Designing a minibinder against an excisionase-family DNA-binding protein

A surface that mixes exposed hydrophobic side chains with charged and polar ones poses a chemical problem: a binder must cover the greasy parts without leaving buried polar groups short of partners. The site here, on an excisionase-family DNA binding domain-containing protein from Sphingomonadaceae, is such a surface.

Target sequence: MRKRQRKSSTVGNSDAAAIRPLCVTINEAADMLSLGRTSIYQLIAEGALVAIKIGTCTRVTTASLDQFTEQLASRQA

Starting minibinder, 76 residues: SSIEKKLKKVEKILEKLEKLVEELEKNGNPKAERYKNFLEFVKEEVKENPEEIDELYRSLKEVKATLKRLLKKDKS

Predicted structure:
Amino acid sequence: MRKRQRKSSTVGNSDAAAIRPLCVTINEAADMLSLGRTSIYQLIAEGALVAIKIGTCTRVTTASLDQFTEQLASRQA
Amino acid sequence: SSIEKKLKKVEKILEKLEKLVEELEKNGNPKAERYKNFLEFVKEEVKENPEEIDELYRSLKEVKATLKRLLKKDKS
């Protein structure tokens, strides 16, 4: 009835791609925590970070990164 | 050095680590499952992303030290 939308055409979805990623690369995880890549693999080995495979690509879930830092911060408070 | 030489080094250390994880499992240590899963992850990772092999090998050496430490505690 009153759904008269002319401006529903948002060209380019590049800004939508900038929404926080659900996972990051090993290098990105290392940069985010300010650790080396070997430390990231160690945290994966311990189960503190979660690695997933997307095809042949290995990623670390951002949920696990958030949980890891939250857990460390609460222990030091 | 060739990638095939590095793969053989990784395979040799993985065999040693599998035995250490089995010992940890027999001791009832709940961490054994996580390290077992990591060893399987590394087996696949070296095949799919061989450029990471030096870093993966380094991480396996650290896991070896950790497993030996855990097994030492279990013998007390």

Every structure and outcome here comes from computation, with no affinity measured. The binder's second and third helices face a site built from target helices, strands and loops. Each step edits the best design so far.

Step 1 makes Glu45Met in the binder's second helix, where the glutamate forms a salt bridge with target Lys53 and a hydrogen bond to target Thr58. The edit is expected to reduce affinity and is dropped. Methionine rests against target Tyr41 and Thr58, but this packing probably cannot repay the lost polar bonds.

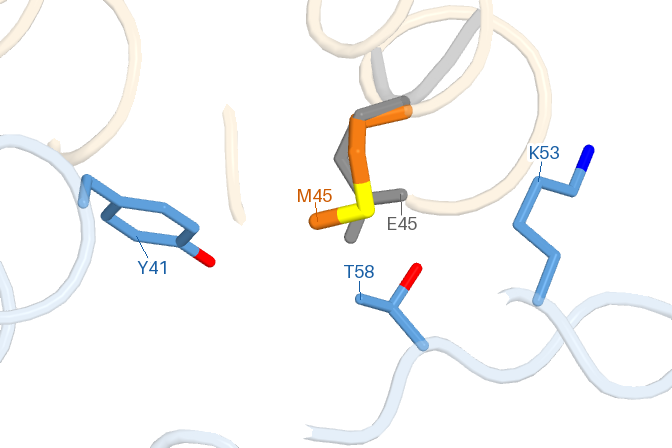
Glu45Met beside target Tyr41, Lys53 and Thr58, with the old side chain gray, the new one orange and target residues blue. These views use one predicted model apiece and draw its polar contacts as dashes; the discussion ignores those that don't recur across predictions.

Step 2, Phe38Leu, replaces a second-helix ring that lies against target Tyr41, Ile44 and Ala45. Predicted affinity falls sharply, so phenylalanine stays. The variant cannot be placed reliably on the target; leucine may be too small to cover this hydrophobic patch.

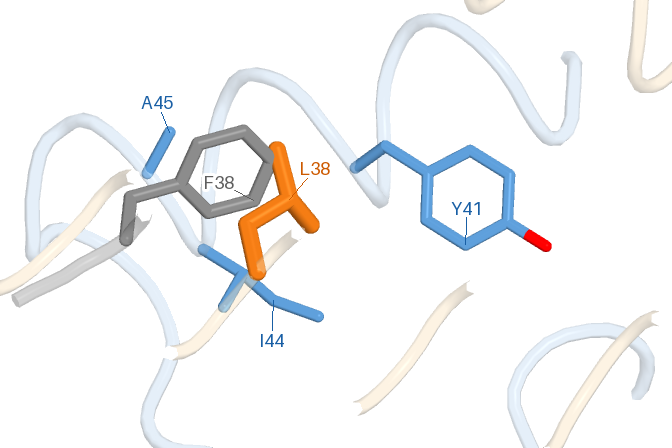
Phe38Leu with target Tyr41, Ile44 and Ala45.

Step 3 tries Glu45Val, again replacing the partner of target Lys53 and Thr58. This is expected to reduce affinity greatly and is discarded. Valine only grazes target Tyr41 and Thr58, although binder Glu44 picks up the lysine. A short, branched side chain likely supplies neither glutamate's bonds nor methionine's packing.

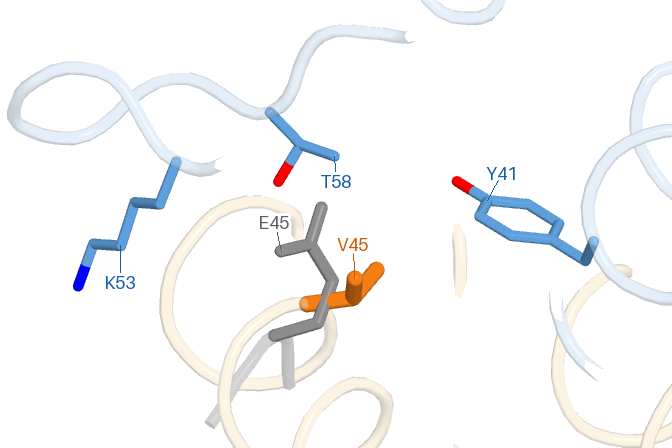
Glu45Val with target Tyr41, Lys53 and Thr58.

Step 4 combines Phe38Leu+Glu52Asp+Ser59His. Binder Phe38 covers the hydrophobic patch, while in the third helix Glu52 bonds to target Arg37 and Tyr41, and Ser59 skims target Thr38, Tyr41 and Gln42. A large loss of affinity is expected, and the set is dropped. No dependable pose emerges, and Phe38Leu alone could account for that.

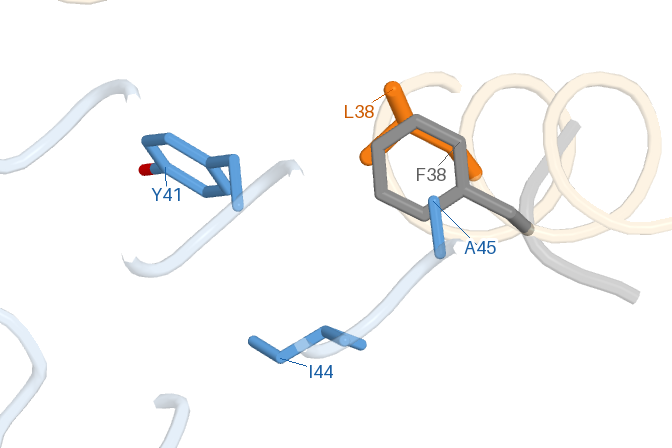
Phe38Leu, one edit of the set, with target Tyr41, Ile44 and Ala45.

In step 5, Glu62Ser shortens a third-helix residue that leans on target Gln42. Expected affinity is essentially unchanged, and the starting design stands. Serine scarcely reaches the glutamine, suggesting that this contact contributes little.

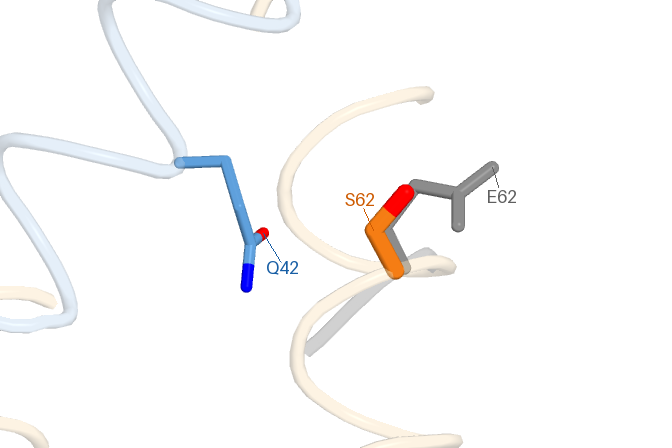
Glu62Ser with target Gln42.

Step 6, Phe41Arg, changes a second-helix ring packed against target Tyr41 and Thr58. It is expected to reduce affinity severely and is rejected. The binding geometry becomes uncertain, plausibly because a positive charge replaces hydrophobic surface near target Lys53.

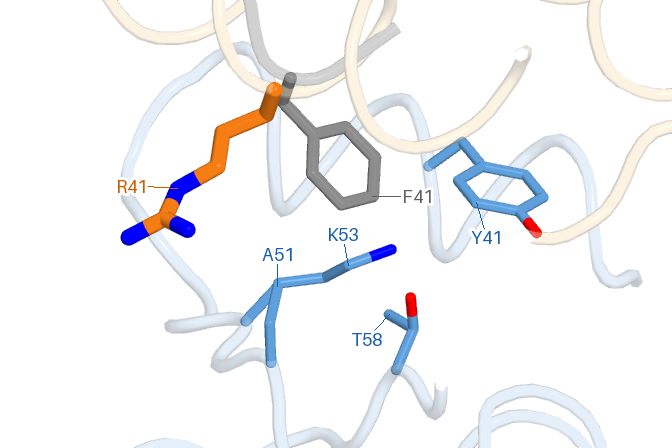
Phe41Arg laid onto the earlier design's pose, with target Tyr41, Ala51, Lys53 and Thr58.

Step 7 makes Glu48Asp at the end of the second helix, where glutamate pairs with target Lys53 and touches target Thr56. The edit is expected to enhance affinity and joins the best design so far. Aspartate keeps both contacts, while binder Phe41 gains packing with target Ala51, and binder Glu45 with target Thr58. The shorter acid may let the helix settle closer.

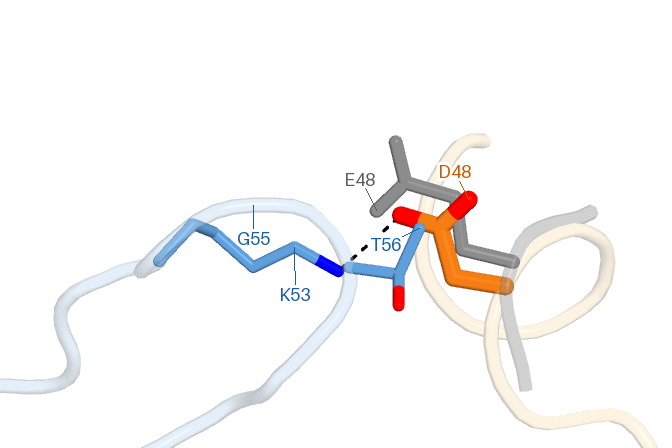
Glu48Asp with target Lys53, Gly55 and Thr56.

Step 8 is Glu45Leu+Arg58Tyr+Glu62Gly. On the binder, Glu45 holds target Lys53 and Thr58, third-helix Arg58 brushes target Thr38, and Glu62 meets target Gln42. Affinity is expected to drop steeply, so none is kept. Leucine contacts only target Tyr41, the tyrosine and glycine make glancing contact, and binder Phe38 and Phe41 both come off target Tyr41. New contacts from binder Tyr35 and Ser59 apparently cannot compensate. Losing the acid at binder position 45 is a likely contributor, though it is not isolated here.

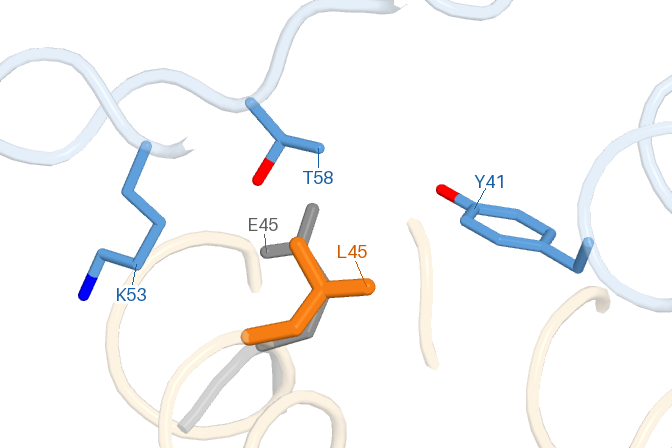
Glu45Leu with target Tyr41, Lys53 and Thr58.

Step 9 applies Arg34Asp+Glu55Arg+Val63Thr. Binder Arg34, in the second helix, bonds to the backbone of target Glu46 and touches target Gly47. In the third helix, Glu55 pairs with target Arg37, hydrogen-bonds to target Thr38 and lies against target Tyr41, while Val63 skims target Gln42 and Ala45. The set is expected to reduce affinity greatly and is discarded. No pose is trustworthy. Repulsion between the new arginine and target Arg37 is plausible, but the other edits may share the blame.

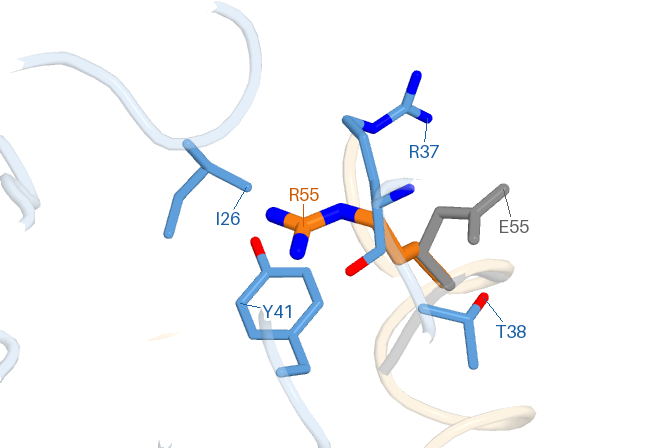
Glu55Arg laid onto the earlier design's pose, with target Ile26, Arg37, Thr38 and Tyr41.

Step 10 brings Glu55Asp+Ser59Ala+Glu62Phe to the third helix, where Glu55 engages target Arg37, Thr38 and Tyr41, Ser59 makes only faint contact, and Glu62 meets target Gln42. Together they are expected to enhance affinity, and all are carried forward. Aspartate keeps the salt bridge and a hydrogen bond to target Thr38, though not the one to its backbone. Alanine settles on target Tyr41, and phenylalanine spans target Gln42 and Glu46. Snugger packing may explain the gain, but no single edit can claim it.

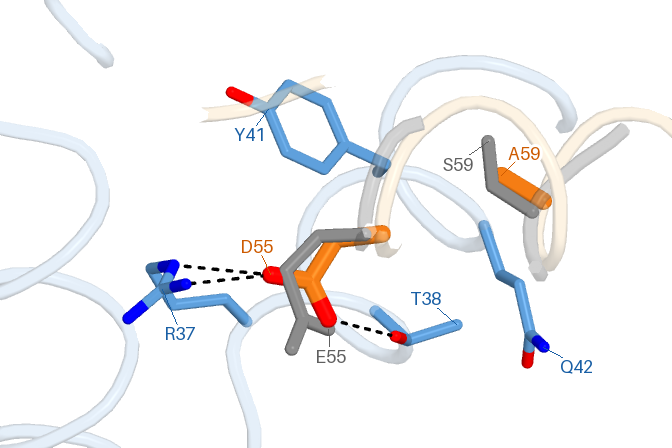
Glu55Asp+Ser59Ala with target Arg37, Thr38, Tyr41 and Gln42.

In step 11, Phe62His swaps the ring lying across target Gln42 and Glu46. Little change in affinity is predicted, and phenylalanine remains. Histidine retains only the glutamine contact, again suggesting a tolerant position.

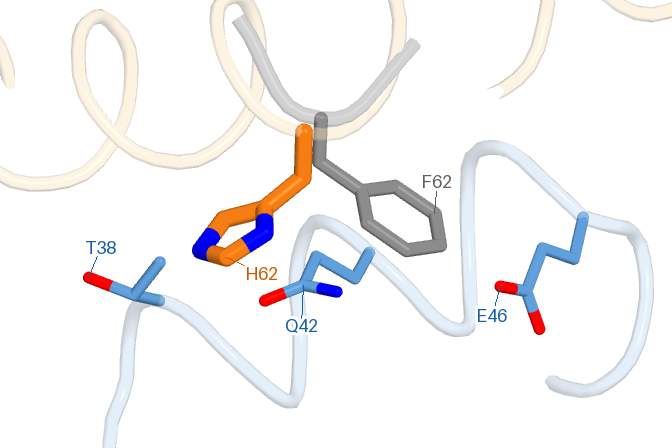
Phe62His with target Thr38, Gln42 and Glu46.

Step 12 makes Arg34Tyr+Phe38Pro+Ala59Val. Binder Arg34 lies along target Ala45, Glu46 and Gly47, binder Phe38 covers the hydrophobic patch, and binder Ala59 touches target Tyr41. Expected affinity is much reduced, and the set is dropped. Tyrosine finds no stable contact, proline reaches only target Ala45, and valine meets target Tyr41 and Gln42. Proline is the natural suspect, since it removes an aromatic ring and tends to break helices.

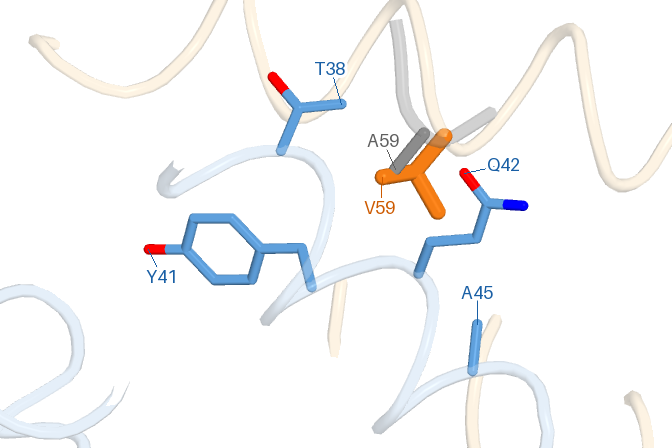
Ala59Val with target Thr38, Tyr41, Gln42 and Ala45.

Step 13 is Arg34Ala+Asn49Ser+Arg58Gln. Binder Arg34 and loop residue Asn49 hydrogen-bond to the backbones of target Glu46 and Thr56, respectively, and binder Arg58 now rests on target Thr38. These edits are expected to reduce affinity and are left behind. All the shorter replacements hardly reach the target, so the loss may be spread around the rim of the interface.

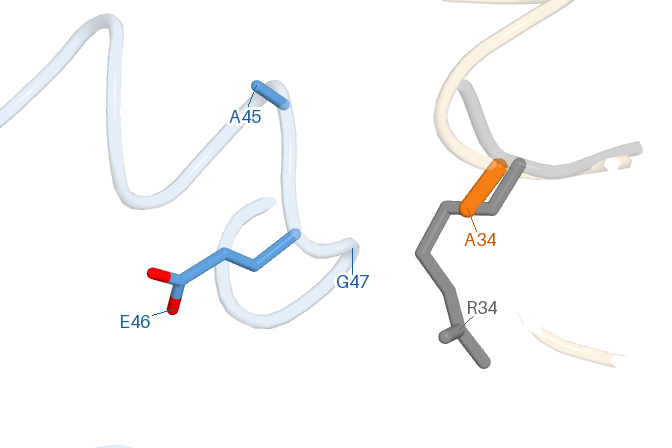
Arg34Ala with target Ala45, Glu46 and Gly47.

Step 14, Glu52Thr, replaces an acid that pairs with target Arg37 and both bonds to and lies against target Tyr41. Affinity is expected to stay about level, and the edit is not adopted. Threonine keeps only the tyrosine packing, while binder Glu45 gains a hydrogen bond to that tyrosine. This salt bridge therefore seems dispensable.

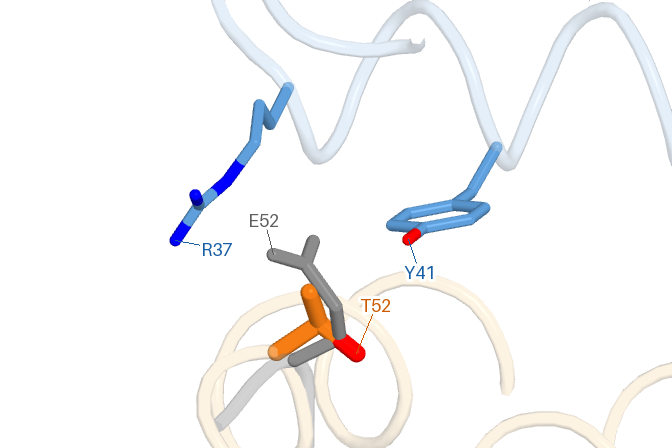
Glu52Thr with target Arg37 and Tyr41.

Step 15 combines Glu45His+Leu56Tyr+Phe62Thr. The glutamate holds target Lys53 and Thr58, the third-helix leucine presses on target Tyr41, and the phenylalanine covers target Gln42 and Glu46. A large reduction in affinity is expected, so nothing is kept. Without a reliable pose, contacts cannot explain it, though the lost acid and crowding by the new tyrosine are candidates.

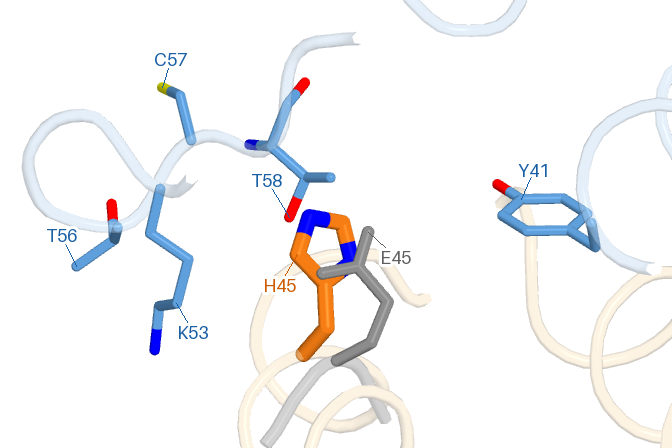
Glu45His with target Tyr41, Lys53, Thr56, Cys57 and Thr58.

In step 16, Ala59Gly removes a methyl group that touches target Tyr41. This is expected to reduce affinity, and alanine stays. Glycine merely brushes target Thr38, and binder Glu52 also loses its packing against target Tyr41. Lost contact and a more flexible helix could both contribute.

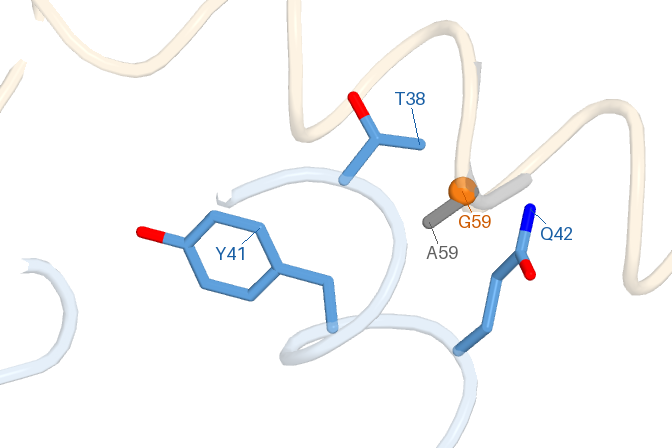
Ala59Gly with target Thr38, Tyr41 and Gln42.

Step 17 tries Glu52Met on the acid that engages target Arg37 and Tyr41. It is expected to enhance affinity and is kept. Methionine lies against both residues and reaches target Ile26, while binder Glu45 gains packing and a hydrogen bond with target Tyr41. Since threonine gives up the same salt bridge without benefit, methionine's longer hydrophobic reach probably makes the difference.

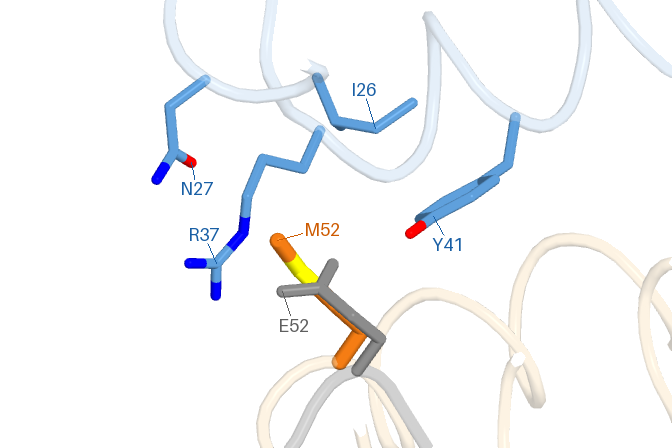
Glu52Met with target Ile26, Asn27, Arg37 and Tyr41.

The best design overall carries Glu48Asp+Glu52Met+Glu55Asp+Ser59Ala+Glu62Phe. Its interface is confidently modelled, and its predicted affinity is far above that of the start.

Final sequence: SSIEKKLKKVEKILEKLEKLVEELEKNGNPKAERYKNFLEFVKEEVKDNPEMIDDLYRALKFVKATLKRLLKKDKS

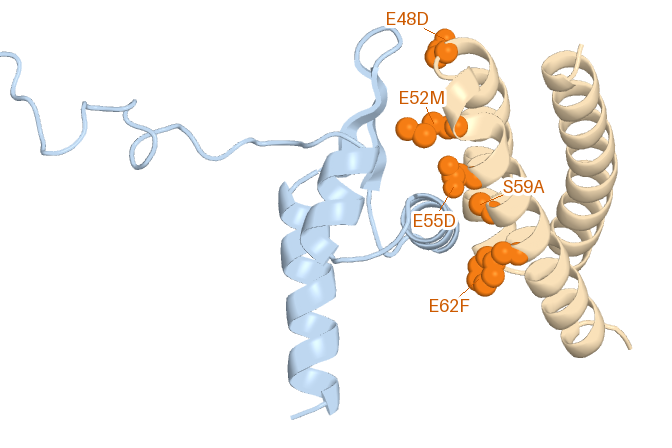
The final complex, with the target pale blue, the binder pale orange and side chains that differ from the start as orange spheres.

The predictions favor a binder that surrounds target Tyr41 with nonpolar side chains: phenylalanines at binder positions 38 and 41, methionine at 52, leucine at 56 and a small alanine at 59. Around this core they favor acids, with binder Glu45 and Asp48 facing target Lys53, and binder Asp55 facing target Arg37 and Thr38. The binder's rim residues Arg34, Asn49 and Arg58 appear worth keeping as a group, while its position 62 tolerates variety. The binder edits they disfavor include shrinking Phe38, putting a positive charge at 41, trading Glu45 for a hydrophobic residue and cutting Ala59 back to glycine.